The target is a DUF3455 domain-containing protein from Catenuloplanes.

Target sequence: MNKTKSRMLKIGSAVAVAGALIGGTLATANAAEQAPGTTEVAAADVSAESRGGGGPRIPQEIAVPAGNRLIGTMQARGQQVYTCTAGAWVFTEPAATLTGRVNNRPVTAIHFKAPTWESIDDGSLVTATVQATSPVTGSIAQLLLKATPAAGSNGVFSKVTFIHRLATSGGAAPAGACTEGARLGVAYRAEYRFYTAG

Starting minibinder sequence: MRELILSILIGILEPFKDFLEIELKIEGNNVELKVKPKSKKYKKEFLKFKLELFKFNKKYGSTNLEVFNIDDNTGKEIIVKIKIKE

Here is the predicted structure of the unmutated complex.
């Protein structure tokens, strides 16, 4: 009781009533789709160099920062999972398998909450936070994510600095009302690109 | 359809029982799995098991499951919660 009241008094005096509800529920559970990175893309002209691999154009709003280079491309198939909360589908987590190449080696990976990518070949893990989005009509957005490999990780993801989610299809929550607590997995496909310093 | 889905899931577990510690709890349509390798020499079997779970979800998740949640932030143990549609 006393510890809870002390923390609430600090927060309550600084923030008004609405801040506690918004901060507590949105920021922790559903960050992958709702909280784009607070860092604006400062170097819009950097995006032109990202096309050197002959792939699709990278929208400027999700350009990879200077000093990072592509090391891998993987194709994802799976689901974006939503939970009905307060009458709306709220994104909960991805659940996907990825296949492709990283550092010129074939890699299979899984993709799940936090969000996390894990190599099935060597167990390396990387998490990330959304920095910028580029909408795609009728599907989930394309994303730039800033990556954090797991501490002590060795393997294909151990030096990843940024991740793109590109060429997205599906995965968007349906329109309309939903029943509180219901779960919905919506099929999606995407191309994930992985970057490292240098 | 519940019995078929459960049978498939149990069939996924069986090849790994000598390599992985598997705690399975079934209450109605709810399934909870806690899985870790019996020792670090079985890391490859543990990674293969995770892939088989994700393949299972890819095939059955949209049509047959209400819940498929995996918690694997450490890479050393996974906790999987599955709820089968009625």

All structures and binding effects described here are computed predictions, not experimental findings.

The first trial makes the substitution S62D in the binder's second helix, where serine hydrogen-bonds to target Q79. Predicted binding after S62D is reduced. The aspartate loses that bond and only grazes target Q79 and A187, so it probably brings a charge to the interface without a partner. The starting design remains the baseline, the best design so far.

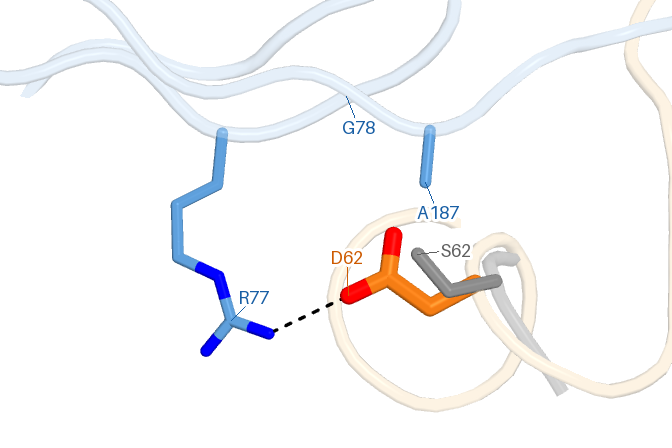
S62D near target R77, G78 and A187, with the old side chain in gray, the new one in orange and target residues in blue. In every panel, a dashed line is a polar contact in that particular model; the description keeps to bonds found in a majority of the models.

V67W, in the binder's third strand, replaces a valine that rests against target R183. Following this substitution, the modelled complex shows impaired binding. Tryptophan makes only glancing contact with target Q79 and R183, the binder shifts, and its F54 separates from target F112. The large indole ring seems hard to accommodate here, and valine stays.

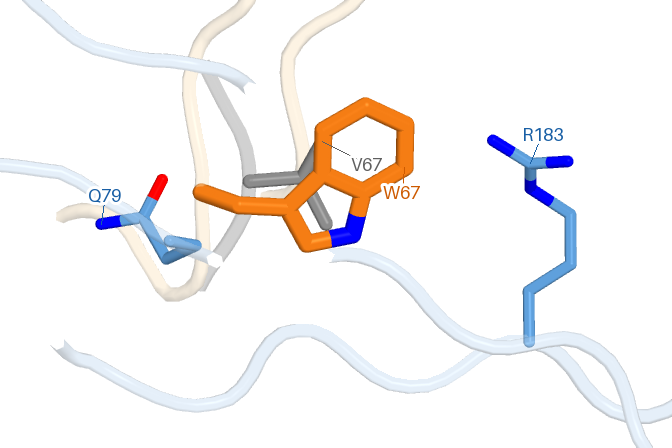
V67W with target Q79 and R183.

F54V alters a second-helix phenylalanine that lies across target A95, A96, T97, I110 and F112. With F54V, the binder is predicted to hold the target about as tightly. Valine touches only target T97 and I120, but the binder resettles, giving up some contacts while its K50, N69 and I70 gain others. These may offset the missing ring. The baseline is unchanged.

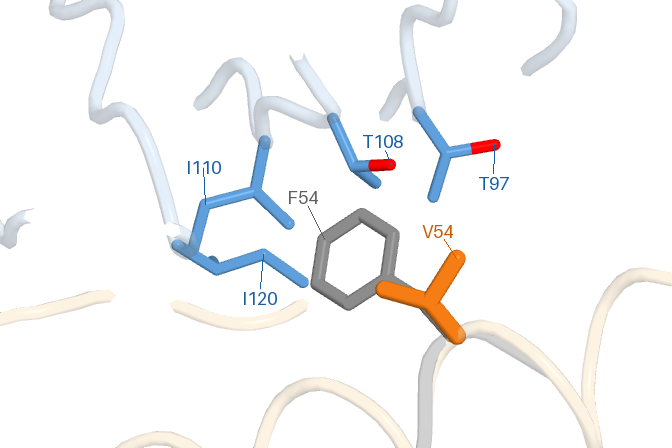
F54V with target T97, T108, I110 and I120.

K58E reverses the charge of a second-helix lysine lying against target R77. Binding after K58E is predicted to improve. In an adjusted pose, glutamate keeps the contact with that arginine and adds a salt bridge. Exchanging neighboring positive charges for a complementary pair is the likely benefit, and K58E enters the baseline.

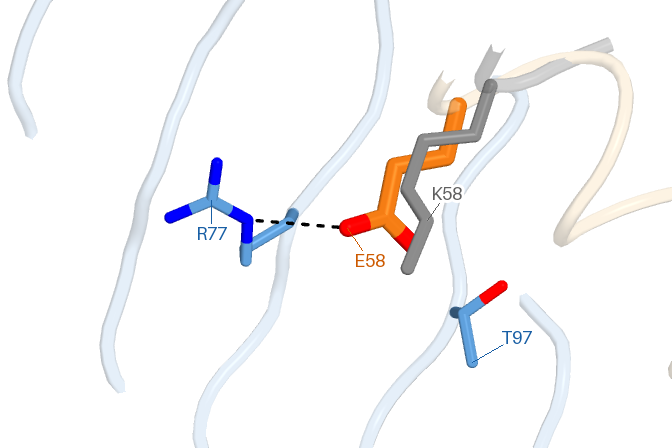
K58E with target R77 and T97.

L51V shortens a second-helix leucine that contacts target T108 and I120. Following L51V, the complex shows severely impaired binding in the prediction. Valine reaches I120 but not T108, and as the binder moves, its N69 loses a hydrogen bond to target E93. Reduced nonpolar coverage is a plausible cause, perhaps compounded by valine's poorer fit in helices. Leucine is retained.

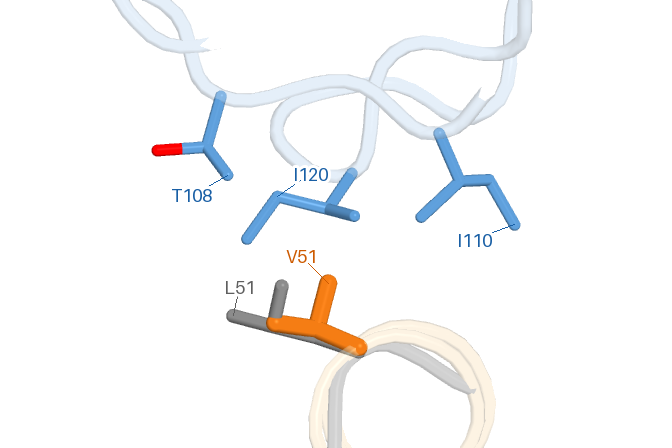
L51V with target T108, I110 and I120.

F68E puts an acid in place of a third-strand phenylalanine that touches target A95. With F68E, the binder is expected to bind about as well as the baseline. Glutamate lies against target R183 and makes a backbone hydrogen bond to it, while binder N69 loses its bond to target E93. The gains and losses may cancel, and the substitution is not carried forward.

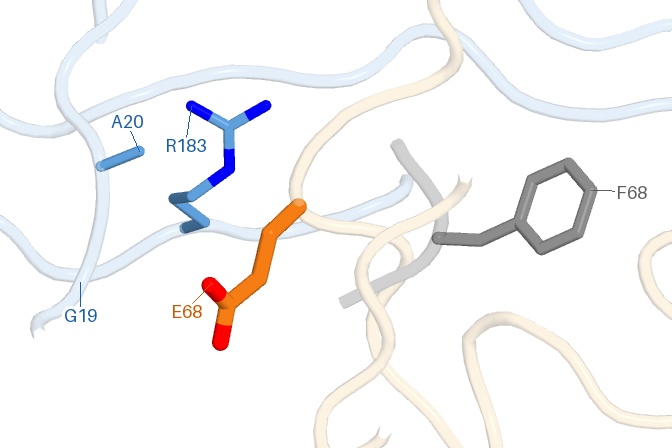
F68E with target G19, A20 and R183.

F54Y adds a hydroxyl to the binder ring that now covers target A95, A96, I110 and F112. Computed binding after F54Y is essentially unchanged. Tyrosine meets the same residues despite a shift in pose, suggesting that the ring does the same work and the hydroxyl adds little. The baseline keeps phenylalanine.

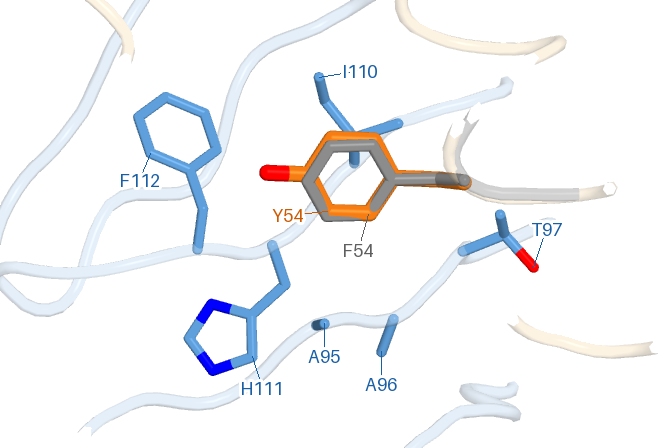
F54Y with target A95, A96, T97, I110, H111 and F112.

N57L replaces a second-helix asparagine that hydrogen-bonds to target Q79. Following N57L, the modelled complex shows improved binding. Leucine holds Q79 through a backbone hydrogen bond, and the binder's third strand repositions: E66 meets target R183, while V67 touches target V81 and forms a backbone hydrogen bond to R183. Binder F54, F68 and N69 give up contacts, but the new strand arrangement, perhaps aided by leucine's preference for helices, seems to outweigh this. N57L joins K58E in the baseline.

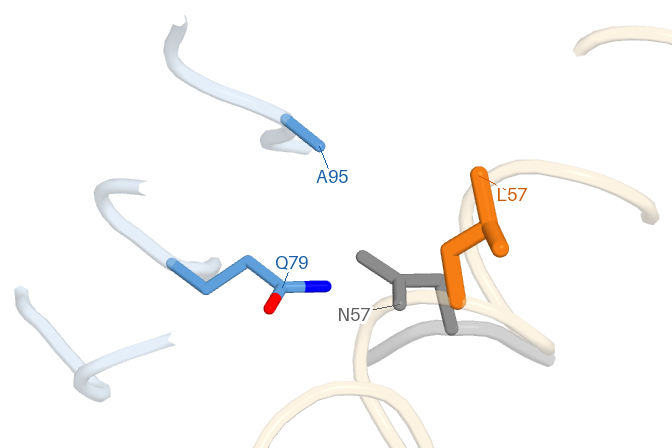
N57L with target Q79 and A95.

E58Y exchanges the binder glutamate that forms a salt bridge with target R77 and a hydrogen bond with target T97. With E58Y, the binder is predicted to bind far less tightly. Tyrosine lies against target R77 and G78 and makes a backbone hydrogen bond to Q79, but both earlier polar interactions disappear, as do contacts made by binder K43, E66 and V67. Aromatic packing apparently cannot replace a negative charge beside this arginine. Glutamate stays.

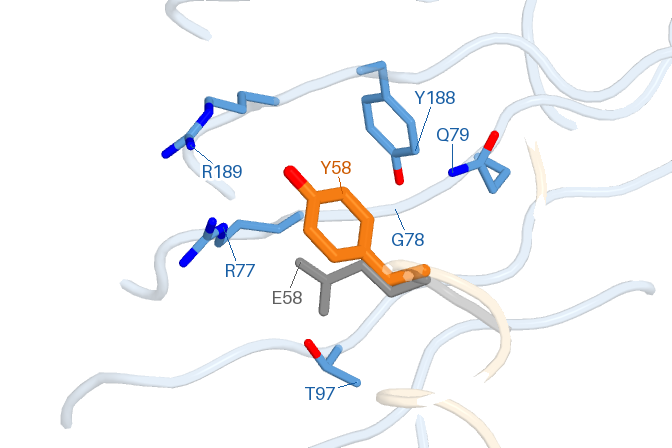
E58Y with target R77, G78, Q79 and T97.

K43R changes a second-helix lysine that hydrogen-bonds to the backbone of target D122. Predicted binding after K43R is about the same. Arginine makes the equivalent bond, so either long, basic donor seems adequate. The baseline keeps lysine.

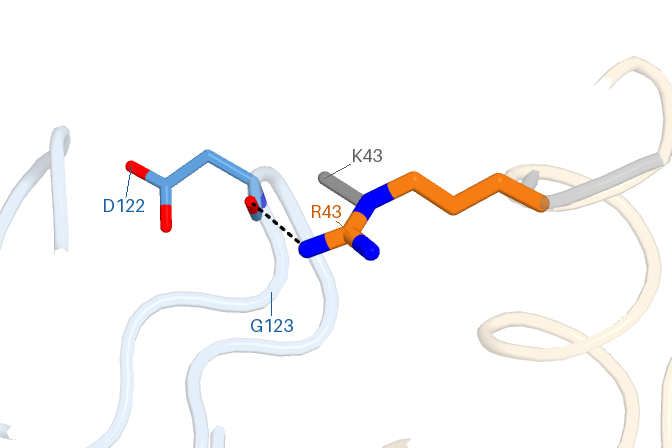
K43R with target D122 and G123.

L51H places an imidazole where the binder's leucine meets target T108 and I120. Following L51H, the complex shows a large loss of computed binding. Histidine still touches both residues, while in the shifted pose binder L47 gains contact with target E118 and binder E66 leaves target R183. The contacts alone do not explain so large an effect, though partly burying a polar ring could be costly. The substitution is set aside.

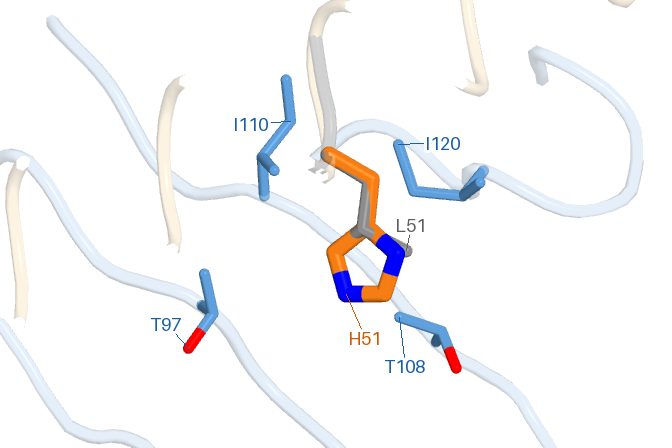
L51H with target T97, T108, I110 and I120.

E66Q removes the charge from a third-strand glutamate resting against target R183. With E66Q, the binder is expected to bind roughly as tightly. Glutamine preserves the contact and adds a hydrogen bond to that arginine's backbone. The negative charge appears dispensable here, or the new bond makes up for it. The baseline is unchanged.

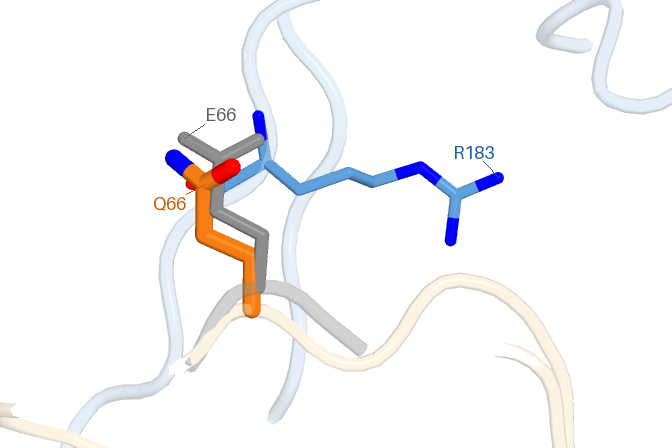
E66Q with target R183.

V67G removes the side chain of a binder valine that touches target V81 and shares a backbone hydrogen bond with target R183. Modelled binding after V67G is improved. Glycine only skims target R183, L184 and G185, but the binder moves so that its L47, L51 and E58 gain contacts with target E118, T97 and G78, respectively. Hydrogen bonds from binder K43 to target D122 and binder E58 to target T97 are lost, as is binder E66's contact with R183. Less bulk on the strand may let the helix seat better. V67G is carried forward.

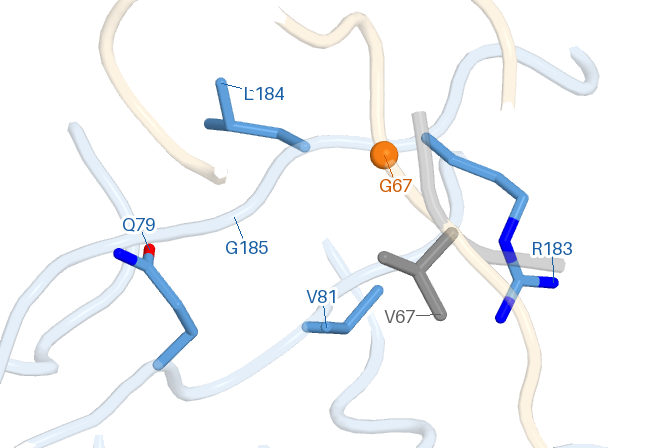
V67G with target Q79, V81, R183, L184 and G185.

N69E replaces a third-strand asparagine that hydrogen-bonds to target E93. Following N69E, the complex shows little change in predicted binding. Glutamate instead lies against target R183 and forms a salt bridge, apparently trading one polar interaction for another of similar worth. Asparagine is retained.

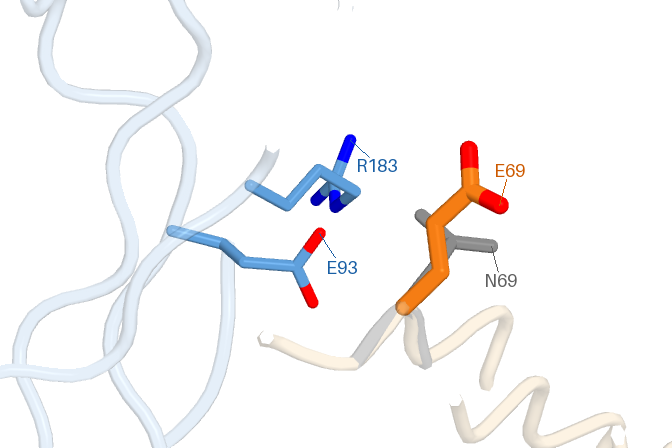
N69E with target E93 and R183.

D72L alters a third-strand aspartate that touches target F112 and sits near the like-charged target E118. With D72L, the binder is computed to bind about as tightly. Leucine keeps the F112 contact and removes the charge opposition, but binder T74 loses its own contact with F112. Either the repulsion is mild or that loss offsets its relief. The baseline stands.

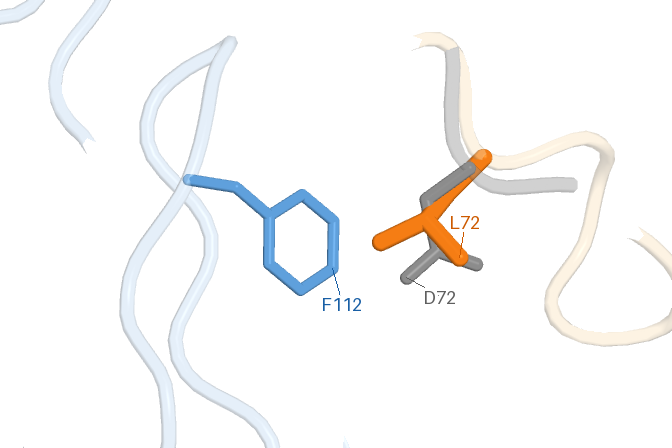
D72L with target F112.

L51E introduces a charge where the binder's leucine now contacts target T97, T108 and I120. Predicted binding after L51E is sharply reduced. Glutamate remains against T108 and I120, loses T97 and finds no salt bridge. Stripping water from an unpaired carboxylate beside an isoleucine is probably expensive, and leucine stays.

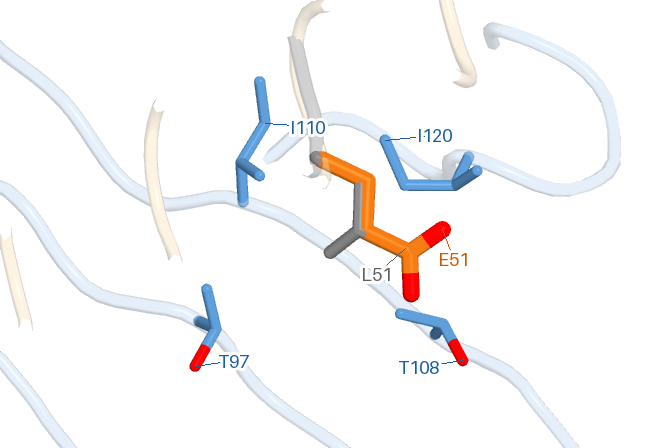
L51E with target T97, T108, I110 and I120.

L47I moves the branch point of a second-helix leucine that lies against target E118, I120 and G123. Following L47I, the modelled complex shows greatly impaired binding. Isoleucine keeps E118 and I120 but misses G123, and binder S62 loses its backbone hydrogen bond to target Q79. New contacts from binder L51 and N69 do not compensate. Since the two side chains are isomers, shape is the likely issue: branching next to the backbone may change how the whole helix sits. The substitution is dropped.

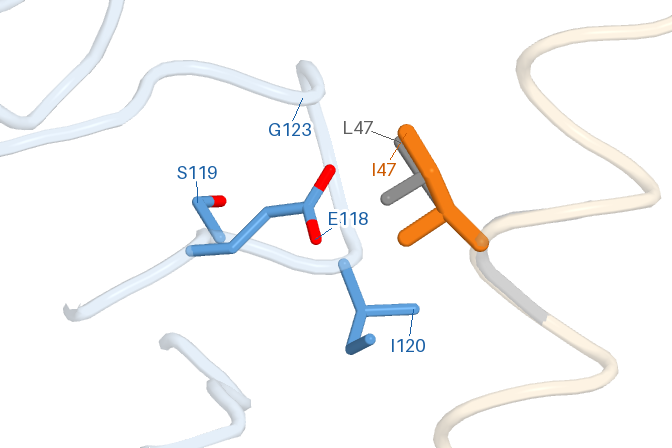
L47I with target E118, S119, I120 and G123.

L51F enlarges the binder leucine that touches target T97, T108 and I120. With L51F, the binder is predicted to hold the target about as firmly. Phenylalanine reaches the same residues in a shifted pose, consistent with a site that accepts large nonpolar side chains of different shapes. The baseline keeps leucine.

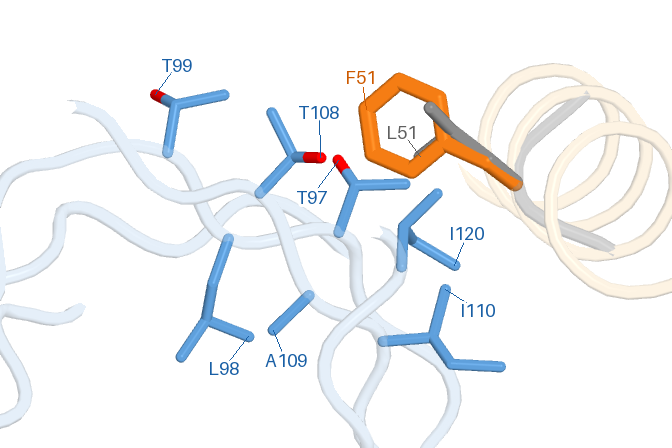
L51F with target T97, T108, I110 and I120.

The best design overall combines N57L, K58E and V67G. Its predicted binding is far better than that of the starting design, and its interface is modelled with confidence.

Final sequence: MRELILSILIGILEPFKDFLEIELKIEGNNVELKVKPKSKKYKKEFLKFKLELFKFLEKYGSTNLEGFNIDDNTGKEIIVKIKIKE

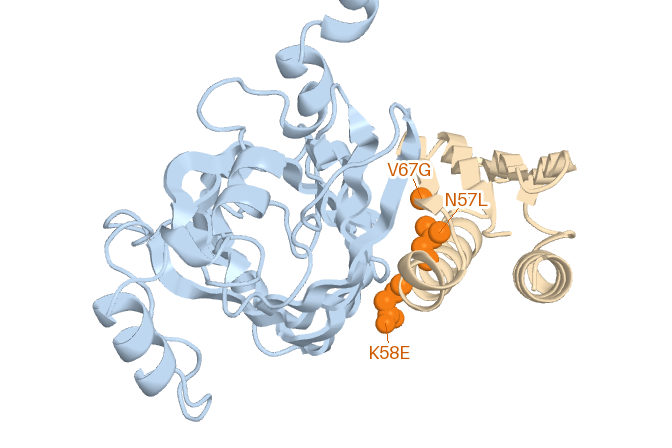
The final complex, with the target in pale blue, the binder in pale orange and the N57L, K58E and V67G substitutions as orange spheres.

Against this target, the predictions favor a binder helix that presents nonpolar side chains to the surface around target I120. Binder position 47 prefers leucine to isoleucine, and position 51 needs a large hydrophobic residue, leucine or phenylalanine. Position 54 covers target A95, A96, I110 and F112 but is more forgiving, accepting tyrosine or, with rearrangement, valine. Binder K50 pairs with target E118, although no trial tests it.

Farther along the helix, the predictions favor leucine at 57 and serine at 62, both bonded to target Q79, and glutamate at 58 beside target R77. The final model shows that glutamate touching the arginine without a salt bridge, so general charge complementarity may matter more than one fixed pairing. On the binder's third strand, glycine is preferred at 67, while F68 and I70 supply backbone hydrogen bonds, and the charge changes tried at 66, 68, 69 and 72 make little difference. The features to avoid are a short, polar or charged side chain at 51, branching next to the backbone at 47, lysine or tyrosine at 58, aspartate at 62 and bulk at 67.